The target is a MULE transposase domain-containing protein from Acereae.

Target sequence: MDPRFFFRYTILEDGSLGNLFWSDAMSRCDYRYFGDVISFDSTYRTNSYHRPLVIFVGVNNHTKTTIFGFGLLVDETVDTYTWILQTFLQAIHGKCPISVVTDGDKAMSKAIRLVMPTAVRRLCSWHLERNVQTNVGDSGFTQAYTHLMLTYMTELEFESEWLKVIDRFGLQHNE

Starting binder sequence: MSYDIEEIAEMLLELYDVVLEKNKKGEISVEIAAKIFKDFYEVLINNPESLEEFVEKAIEEIQ

Computed backbone of the complex, before any changes:
């Protein structure tokens, strides 16, 4: 058992596999430097069980996407999202991010308010985890993105500023 | 890493479908199922070029 490898799972009432979470020591180390802004979205392909895959991501100082952790969840309920967020905080030693970017799922939003009450929630349908280095390798984008996500503003101001970033970097079709 | 995140998710979810089906049928234990996913992540981090082969072999072995 590697003490620097973080892996948690739950067992459902019927004895079957429940939620899963992974994070390794390198991911946790990167979080200390780049974890002020995280993107946390559920994405999944069609499968027999309709269970969401969740990826915790950010950007590093080399203008690349960095992954902080992965989760496979039994459903999209507030309780399940609460579990994954609490488990994530345990993996990174309780350091709450300043800003959390998510796609607006109501259960996820509620779980963020419960577990990370100090974090600013930003609603964005643009999926950082799906846009690898070739799309986010421009240091100007990384600086603009991080600045925008950390700047205090209203939701309407955020939407306006986000559209400017999209326009500046030609990202209108990146959905 | 030689795969983008979407390719990783596709391989993971393919593996997940098979492993979870076997686990719910009682053909593999929760501990074995969990170890397969732990091993997936270890391959992803340490030997990403081998990830597709790992998934193919893991699925073949449990079916």
């Amino acid at each position: 058992m590697d003490p620097r490898f973080f892996f948690r799972y739950t067992i459902l009432e019927d004895g079957s596999l429940g939620n899963l979470f992974w994070s390794d020591a390198m991911s946790r180390c990167d979080y200390r430097y780049f974890g002020d802004v995280i993107s946390f979205d559920s994405t999944y392909r069609t499968n027999s069980y309709h269970r969401p895959l969740v990826i915790f991501v950010g950007v590093n100082n080399h203008t690349k996407t960095t992954i902080f952790g992965f989760g496979l969840l039994v459903d999209e309920t507030v309780d399940t999202y609460t579990w994954i967020l609490q488990t994530f905080l345990q993996a990174i030693h309780g350091k709450c991010p300043i800003s959390v970017v998510t796609d607006g799922d109501k259960a996820m939003s509620k779980a963020i308010r419960l577990v990370m009450p100090t974090a600013v929630r930003r609603l964005c349908s643009w999926h950082l985890e799906r846009n690898v280095q070739t799309n986010v390798g421009d240091s100007g984008f990384t600086q603009a993105y991080t600045h925008l996500m950390l700047t205090y503003m209203t939701e309407l101001e955020f939407e306006s500023e986000w559209l400017k970033v999209i326009d500046r970097f030609g990202l209108q079709h990146n959905e | 890493m030689s795969y983008d995140i979407e390719e990783i998710a596709e391989m993971l979810l393919e593996l997940y479908d098979v492993v979870l089906e076997k686990n719910k049928k009682g053909e593999i234990s929760v501990e074995i199922a969990a170890k397969i996913f732990k091993d997936f992540y270890e391959v992803l981090i340490n030997n990403p070029e081998s990830l597709e082969e790992f998934v193919e072999k893991a699925i073949e072995e449990i079916q």

All structures and binding outcomes described here are predicted by computer, and none has been measured.

Trial 1 makes the substitution K38L in the starting binder, and the predicted consequence for complex formation is a large loss. Lys38, in the binder's second helix, lies against the target's Phe5 and Phe7. Leucine touches the same rings, so the contacts do not explain the loss. Lysine offers a charged tip as well as a greasy stem, and that tip may matter here. The starting design remains the parent.

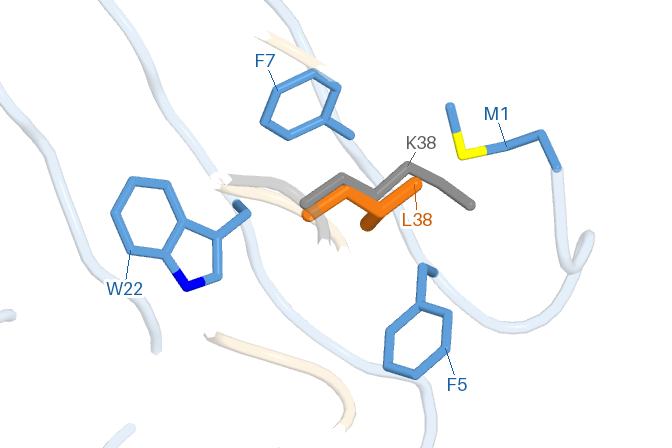
K38L beside target Phe5 and Phe7, with the old side chain in gray, the new one in orange and the target's residues in blue. Only one of the repeated predictions is pictured each time, with dashes for its possible hydrogen bonds; a bond that most other predictions lack is treated as absent in the text.

Trial 2 tests F37L, with strengthened binding as the predicted result. Phe37, also in the second helix, contacts the target's Leu17, Leu20 and Trp22. Leucine keeps the contact with target Leu20 and the backbone hydrogen bond to Trp22, but gives up the other packing. A smaller hydrophobic side chain may settle more comfortably here, although the contacts alone show no advantage. F37L is carried forward in the new parent.

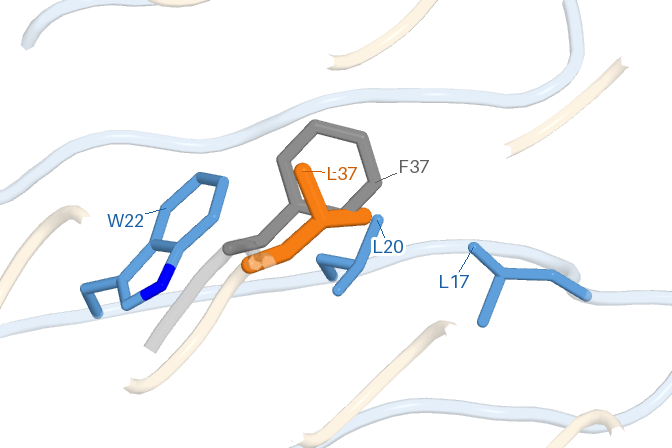
F37L with target Leu17, Leu20 and Trp22.

In trial 3, a binder carrying K38R is expected to bind about as strongly as the parent. In this parent, Lys38 rests on the target's Phe7, while arginine covers both Phe5 and Phe7. Set beside the leucine result, this suggests that the position suits a long, positively charged side chain, whose stem can lie on aromatic rings while its tip stays in a polar environment. The parent keeps lysine.

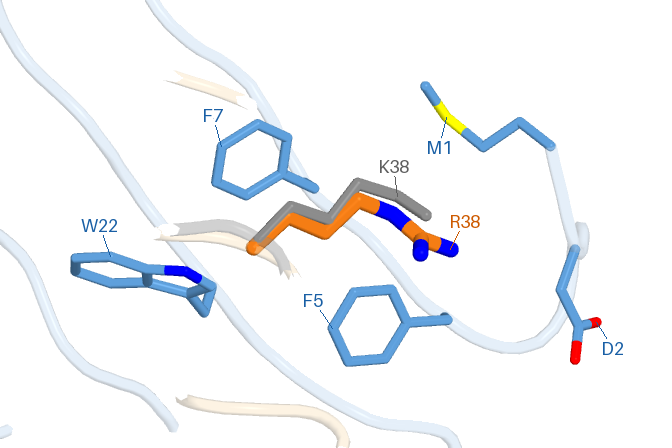
K38R near target Asp2, Phe5 and Phe7.

Trial 4 introduces Y16Q, and the modelled effect on complex formation is a loss. Tyr16, in the binder's first helix, packs against the target's Arg51 and Leu72 and hydrogen-bonds to Arg51. Glutamine retains both packing contacts but not the hydrogen bond. Either the missing bond or the placement of a polar amide beside a leucine could be responsible, and this trial cannot separate the two. Tyrosine stays.

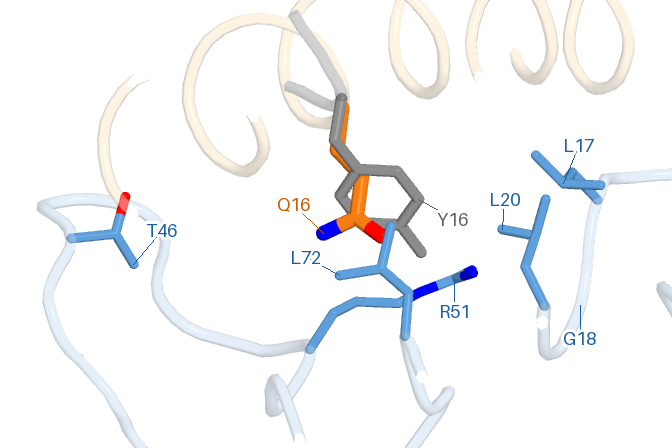
Y16Q with target Arg51 and Leu72 among the surrounding residues.

For E6K in trial 5, the prediction is preserved binding. Glu6, near the start of the first helix, only grazes the target's Tyr44 and Arg130 in this parent, and lysine only grazes Tyr44. Tolerance of a charge reversal suggests that the side chain contributes little in this pose. The parent is unchanged.

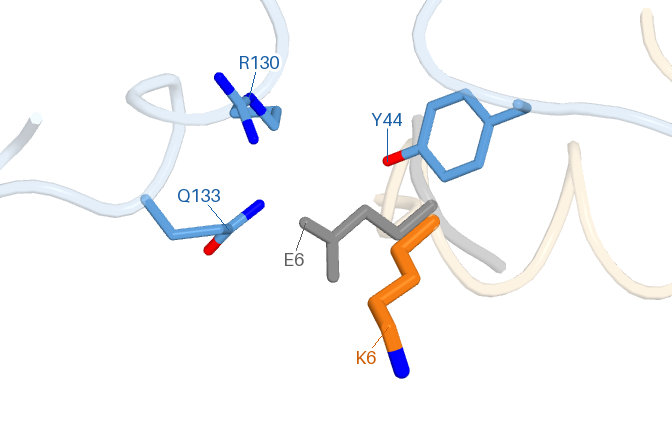
E6K near target Tyr44, Arg130 and Gln133.

If the parent receives Y16E, as in trial 6, it is predicted to bind less strongly. Glutamate might seem a natural partner for the target's Arg51, but it loses tyrosine's hydrogen bond and packing with that residue and touches only Leu72. Binder Lys24 also loses its salt bridge to target Asp14. A carboxylate is costly to remove from water, and a hydrophobic neighbor probably cannot repay that cost. The substitution is dropped.

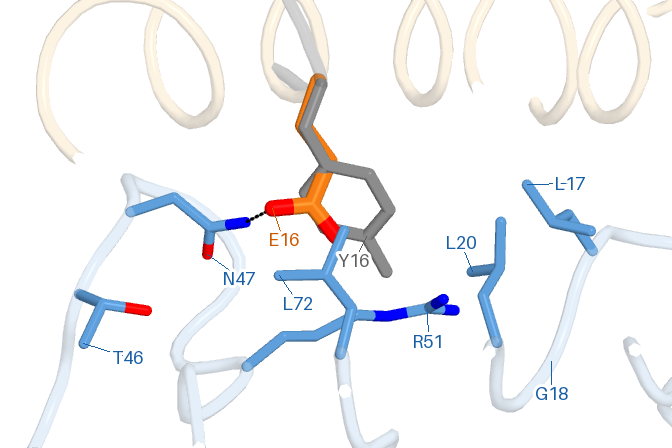
Y16E with target Thr46, Arg51 and Leu72.

Trial 7 makes Y16L, and the computed consequence for complex formation is a gain. Leucine abandons the target's Arg51 and packs against Trp22 and Leu72, while binder Leu12 shifts from target Leu72 to Phe70. The hydrogen bond to Arg51 is evidently dispensable. The likelier reading of the glutamine and glutamate results is therefore that position 16 faces a hydrophobic patch that polar side chains serve poorly. Y16L joins F37L in the parent.

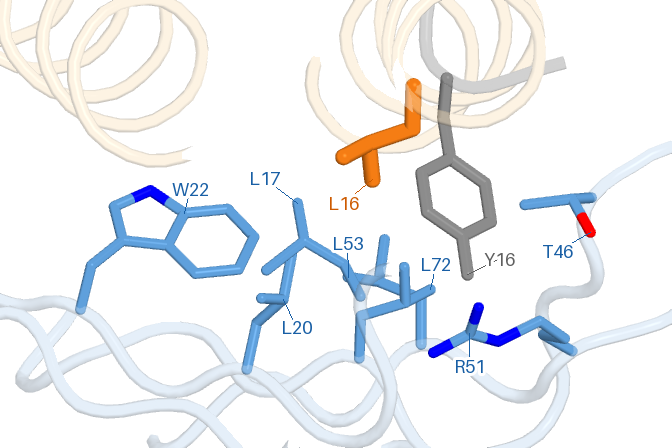
Y16L with target Trp22, Arg51, Leu53 and Leu72.

Trial 8 tests D17Q, and greatly weakened binding is predicted. Asp17, in the first helix, sits against the target's Thr46 and Asn47 and hydrogen-bonds to the backbone of Asn47 and Ser48. With glutamine, the complex cannot be placed reliably, so there are no new contacts to interpret. A short carboxylate is well suited to accepting hydrogen bonds from a loop backbone, and a longer, neutral amide plausibly misses that geometry. Aspartate is retained.

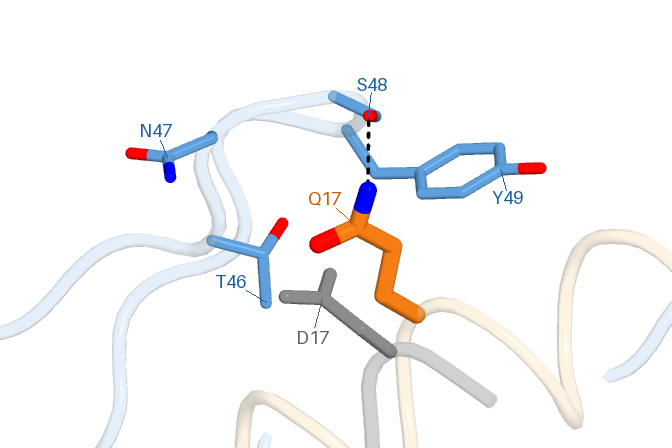
D17Q beside the target loop of Thr46, Asn47, Ser48 and Tyr49.

With K24E, the binder of trial 9 is expected to hold the target about as well as the parent does. Lys24, late in the first helix, lies against the target's Ser16 and Tyr49. Glutamate keeps these contacts and adds a hydrogen bond to Tyr49, but it also brings a negative charge close to target Asp14. The effects may cancel, or both may be small. Lysine stays.

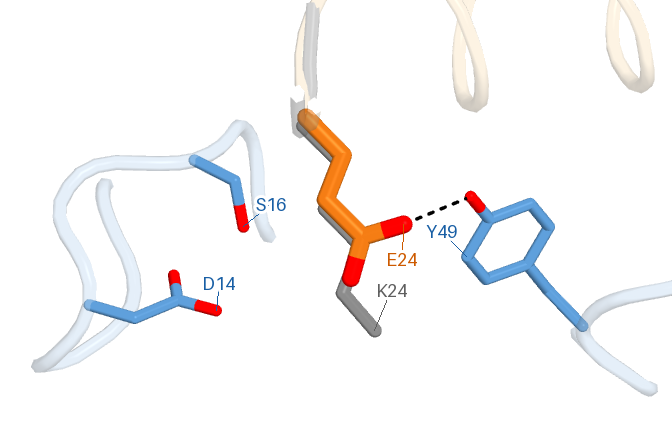
K24E with target Asp14, Ser16 and Tyr49.

Trial 10 introduces E6W, and the predicted effect on complex formation is a large loss. In the current parent, Glu6 forms a salt bridge with the target's Arg130. Tryptophan replaces it with packing on Glu129, and binder Ala9 and Leu12 lose their contacts with target Tyr44 and Phe70, respectively. Since lysine was tolerated in an earlier parent, the lost charge may not be the whole explanation: the bulky ring may also displace the helix. The parent keeps glutamate.

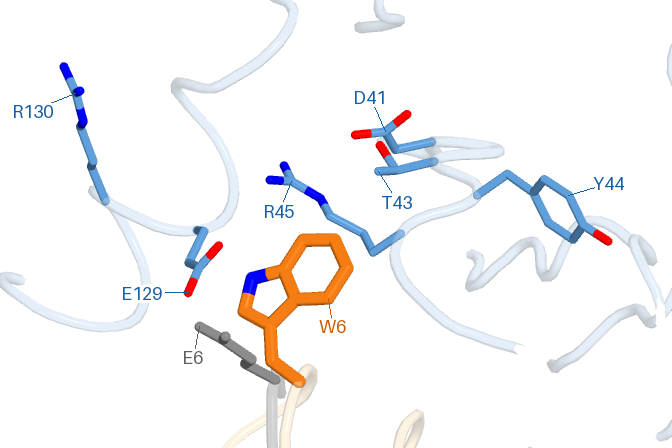
E6W near target Tyr44, Glu129 and Arg130.

For E21D+E31Q+Y41L in trial 11, the prediction is much weaker binding. Binder residue 21 hydrogen-bonds to the target's Tyr49 before and after, and residue 31 goes from no stable contact to a light touch on target Tyr9. The largest change is in the second helix, where Tyr41 spans the target's Phe5, Trp22, Ser23, Asp24, Ser27 and Phe70 and hydrogen-bonds to Ser27. Leucine reaches only Trp22 and Phe70. Y41L is thus the natural suspect, but it is not tested alone, and none of the three is kept.

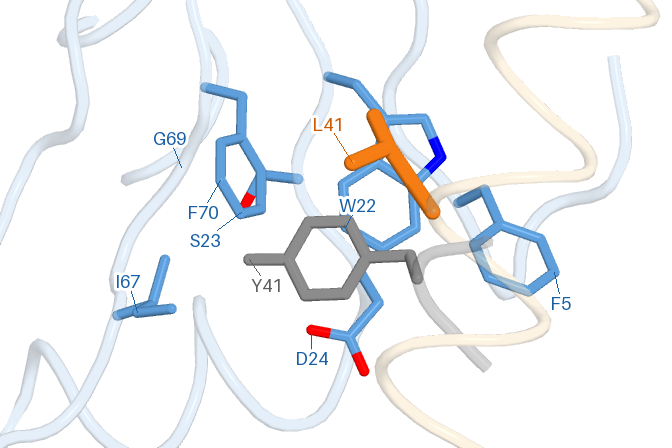
Y41L with target Phe5, Trp22, Ser23, Asp24 and Phe70.

If the parent is given Y41V alone, as in trial 12, it is predicted to bind far less strongly. Valine touches the target's Phe5 and Trp22 but loses Ser23, Asp24, Ser27 and Phe70. The disturbance extends to the first helix, where binder Leu13 comes away from target Tyr44 and Thr46. A short side chain branched close to the backbone probably cannot fill the space that tyrosine occupies, and it is also less favorable in a helix. Tyrosine stays.

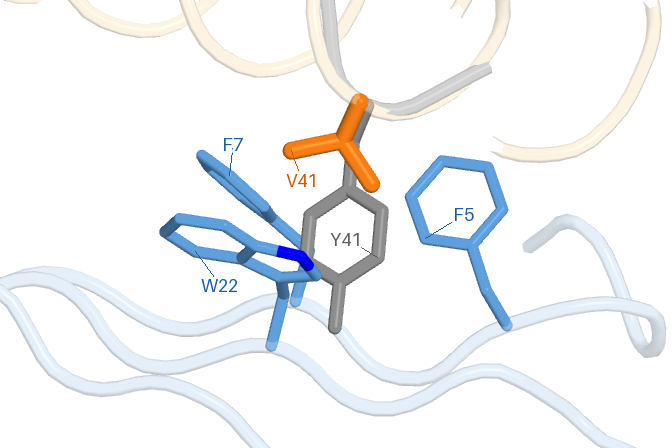
Y41V with target Phe5, Phe7 and Trp22, the old binder being superimposed on the new pose.

Trial 13 combines I5Y+L20W+V30I, and the modelled consequence for complex formation is a large loss. Binder Ile5 contacts the target's Thr65, Ile67 and Gln133, whereas tyrosine contacts Ile55, Ile67 and Glu129. Tryptophan at binder position 20 keeps leucine's contacts with target Arg51 and Leu72, and adds Tyr49 and Leu17, including a hydrogen bond to the Leu17 backbone. Isoleucine at position 30 adds target Phe7 to valine's Tyr9 and Leu17. More contact need not mean a better fit. Crowding is a possible cause, but no single substitution can be blamed, and all are discarded.

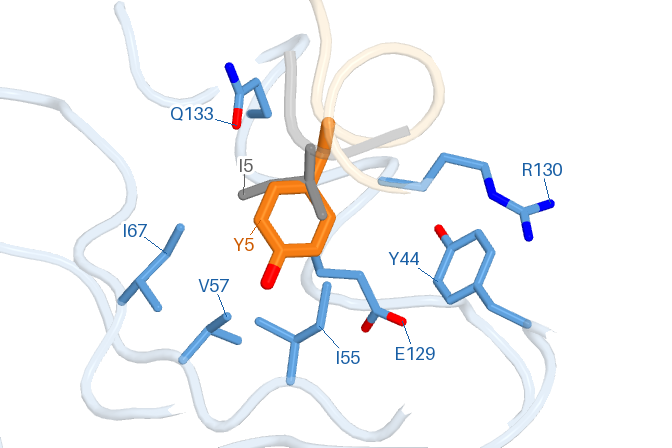
I5Y with target Ile55, Ile67, Glu129 and Gln133.

Trial 14 tests M1D+Y41M+I45K, with stronger binding as the predicted result. Binder residue 1 has no lasting target contact in either form. Met41 gives up the target's Phe5, Trp22 and Ser27 but still reaches Ser23, Asp24 and Phe70. Lys45 hydrogen-bonds to target Ser27, which Ile45 only brushed, and binder Glu42 no longer sits close to the like charge of target Asp2. Flexible methionine may supply the reach that leucine and valine lacked, while lysine takes over tyrosine's polar role. The credit cannot be divided, and all three substitutions enter the parent.

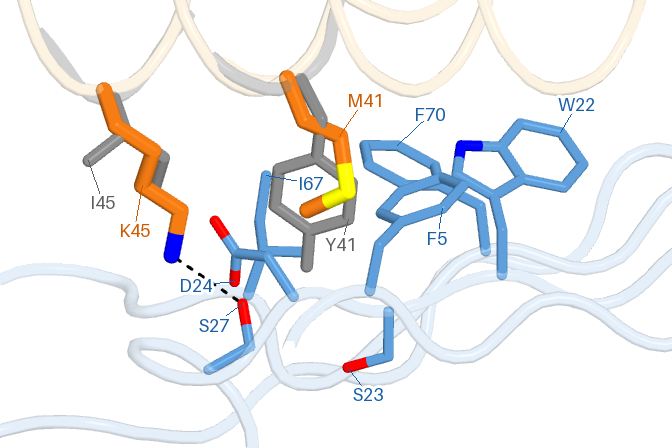
Y41M+I45K with target Ser23, Asp24, Ser27 and Phe70.

In trial 15, a binder carrying Y3H is expected to bind about as strongly as the parent. Residue 3 lies in the loop before the first helix, and both tyrosine and histidine make only glancing contact with the target's Gln133. So peripheral a position probably has little influence. The parent keeps tyrosine.

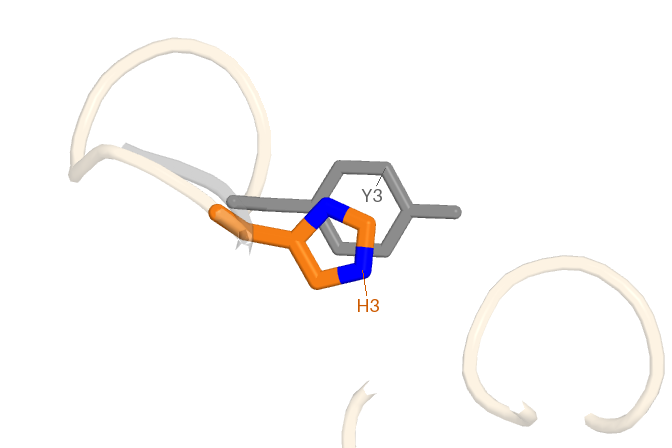
Y3H, with no target residue close enough to be drawn.

Trial 16 makes E6V+L16W+N23F, and the computed effect on complex formation is a large loss. Val6 gives up glutamate's salt bridge to the target's Arg130 and its packing on Tyr44. Trp16 keeps target Leu72 but trades Trp22 for Leu17 and Leu20. Phe23 packs against target Ile11, Ser16 and Leu17, but cannot make asparagine's hydrogen bond to the Leu17 backbone. Lost polar contacts and excess bulk are both plausible causes, and the trial does not distinguish them. The parent is unchanged.

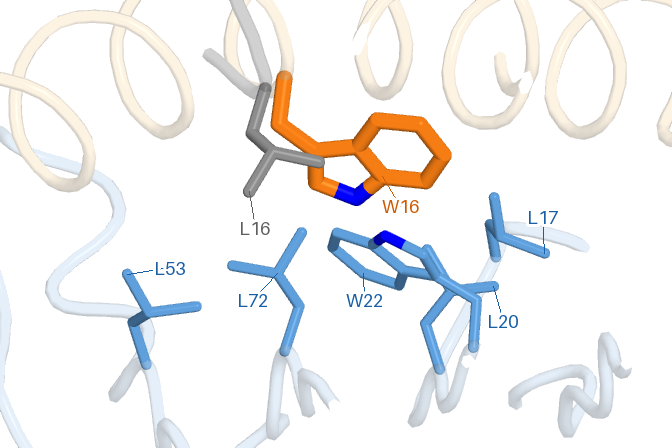
L16W with target Leu17, Leu20, Trp22 and Leu72.

For L12Q in trial 17, the prediction is greatly weakened binding. Leu12, in the first helix, nestles among the target's Trp22, Leu53 and Phe70, and glutamine keeps only Leu53. Binder Ala9 and Leu13 also lose target Tyr44, and binder Glu6 loses its salt bridge to Arg130. A polar amide seems a poor match for this hydrophobic cluster, which may anchor the surrounding stretch of helix. Leucine is retained.

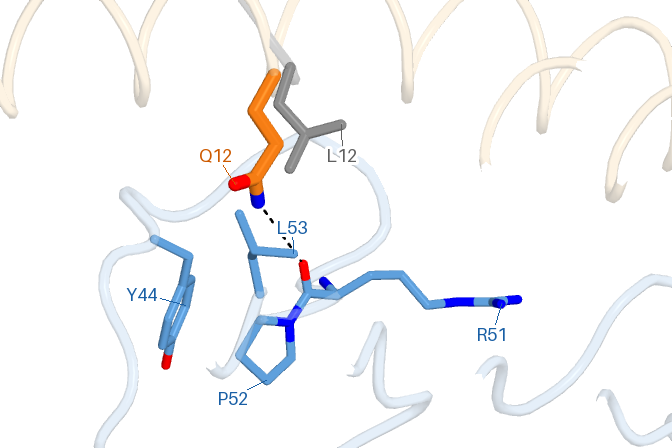
L12Q with target Tyr44, Arg51 and Leu53, the old binder being superimposed on the new pose.

The best design overall is the one from trial 14, which carries M1D+Y16L+F37L+Y41M+I45K relative to the start. It is predicted to bind far better than the starting design, and its interface is modelled with confidence.

Final binder sequence: DSYDIEEIAEMLLELLDVVLEKNKKGEISVEIAAKILKDFMEVLKNNPESLEEFVEKAIEEIQ

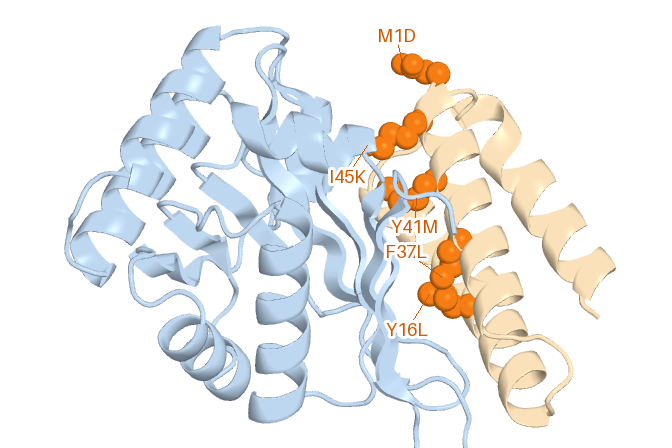
The whole final complex, with the target in pale blue, the binder in pale orange and the side chains that differ from the start as orange spheres.

The predictions favor a binder that covers the target's hydrophobic strand residues Trp22, Leu53, Phe70 and Leu72 with medium-sized nonpolar side chains. Leucine is preferred to glutamine at binder position 12, to tyrosine, glutamine and glutamate at 16, and to phenylalanine at 37. Binder Ile5, Leu13, Leu20, Val30 and Leu44 extend this surface, although none is varied alone. Position 41 appears to need enough length to reach target Ser23 and Asp24 as well as Phe70, which tyrosine provides, as does methionine in a design where Lys45 bonds to target Ser27.

Around this core, the predictions favor aspartate at binder position 17 against the backbone of the target's Asn47 loop, and lysine or arginine at 38 beside target Phe5 and Phe7. In the final model, Lys38 also forms a salt bridge with target Asp2. Positions 3 and 24 tolerate the changes tried, and position 6 tolerates lysine in an earlier parent. The predictions argue against polar side chains at 12 and 16, glutamine at 17, leucine at 38, short branched side chains at 41, tryptophan at 6, and enlarging several interface residues at once.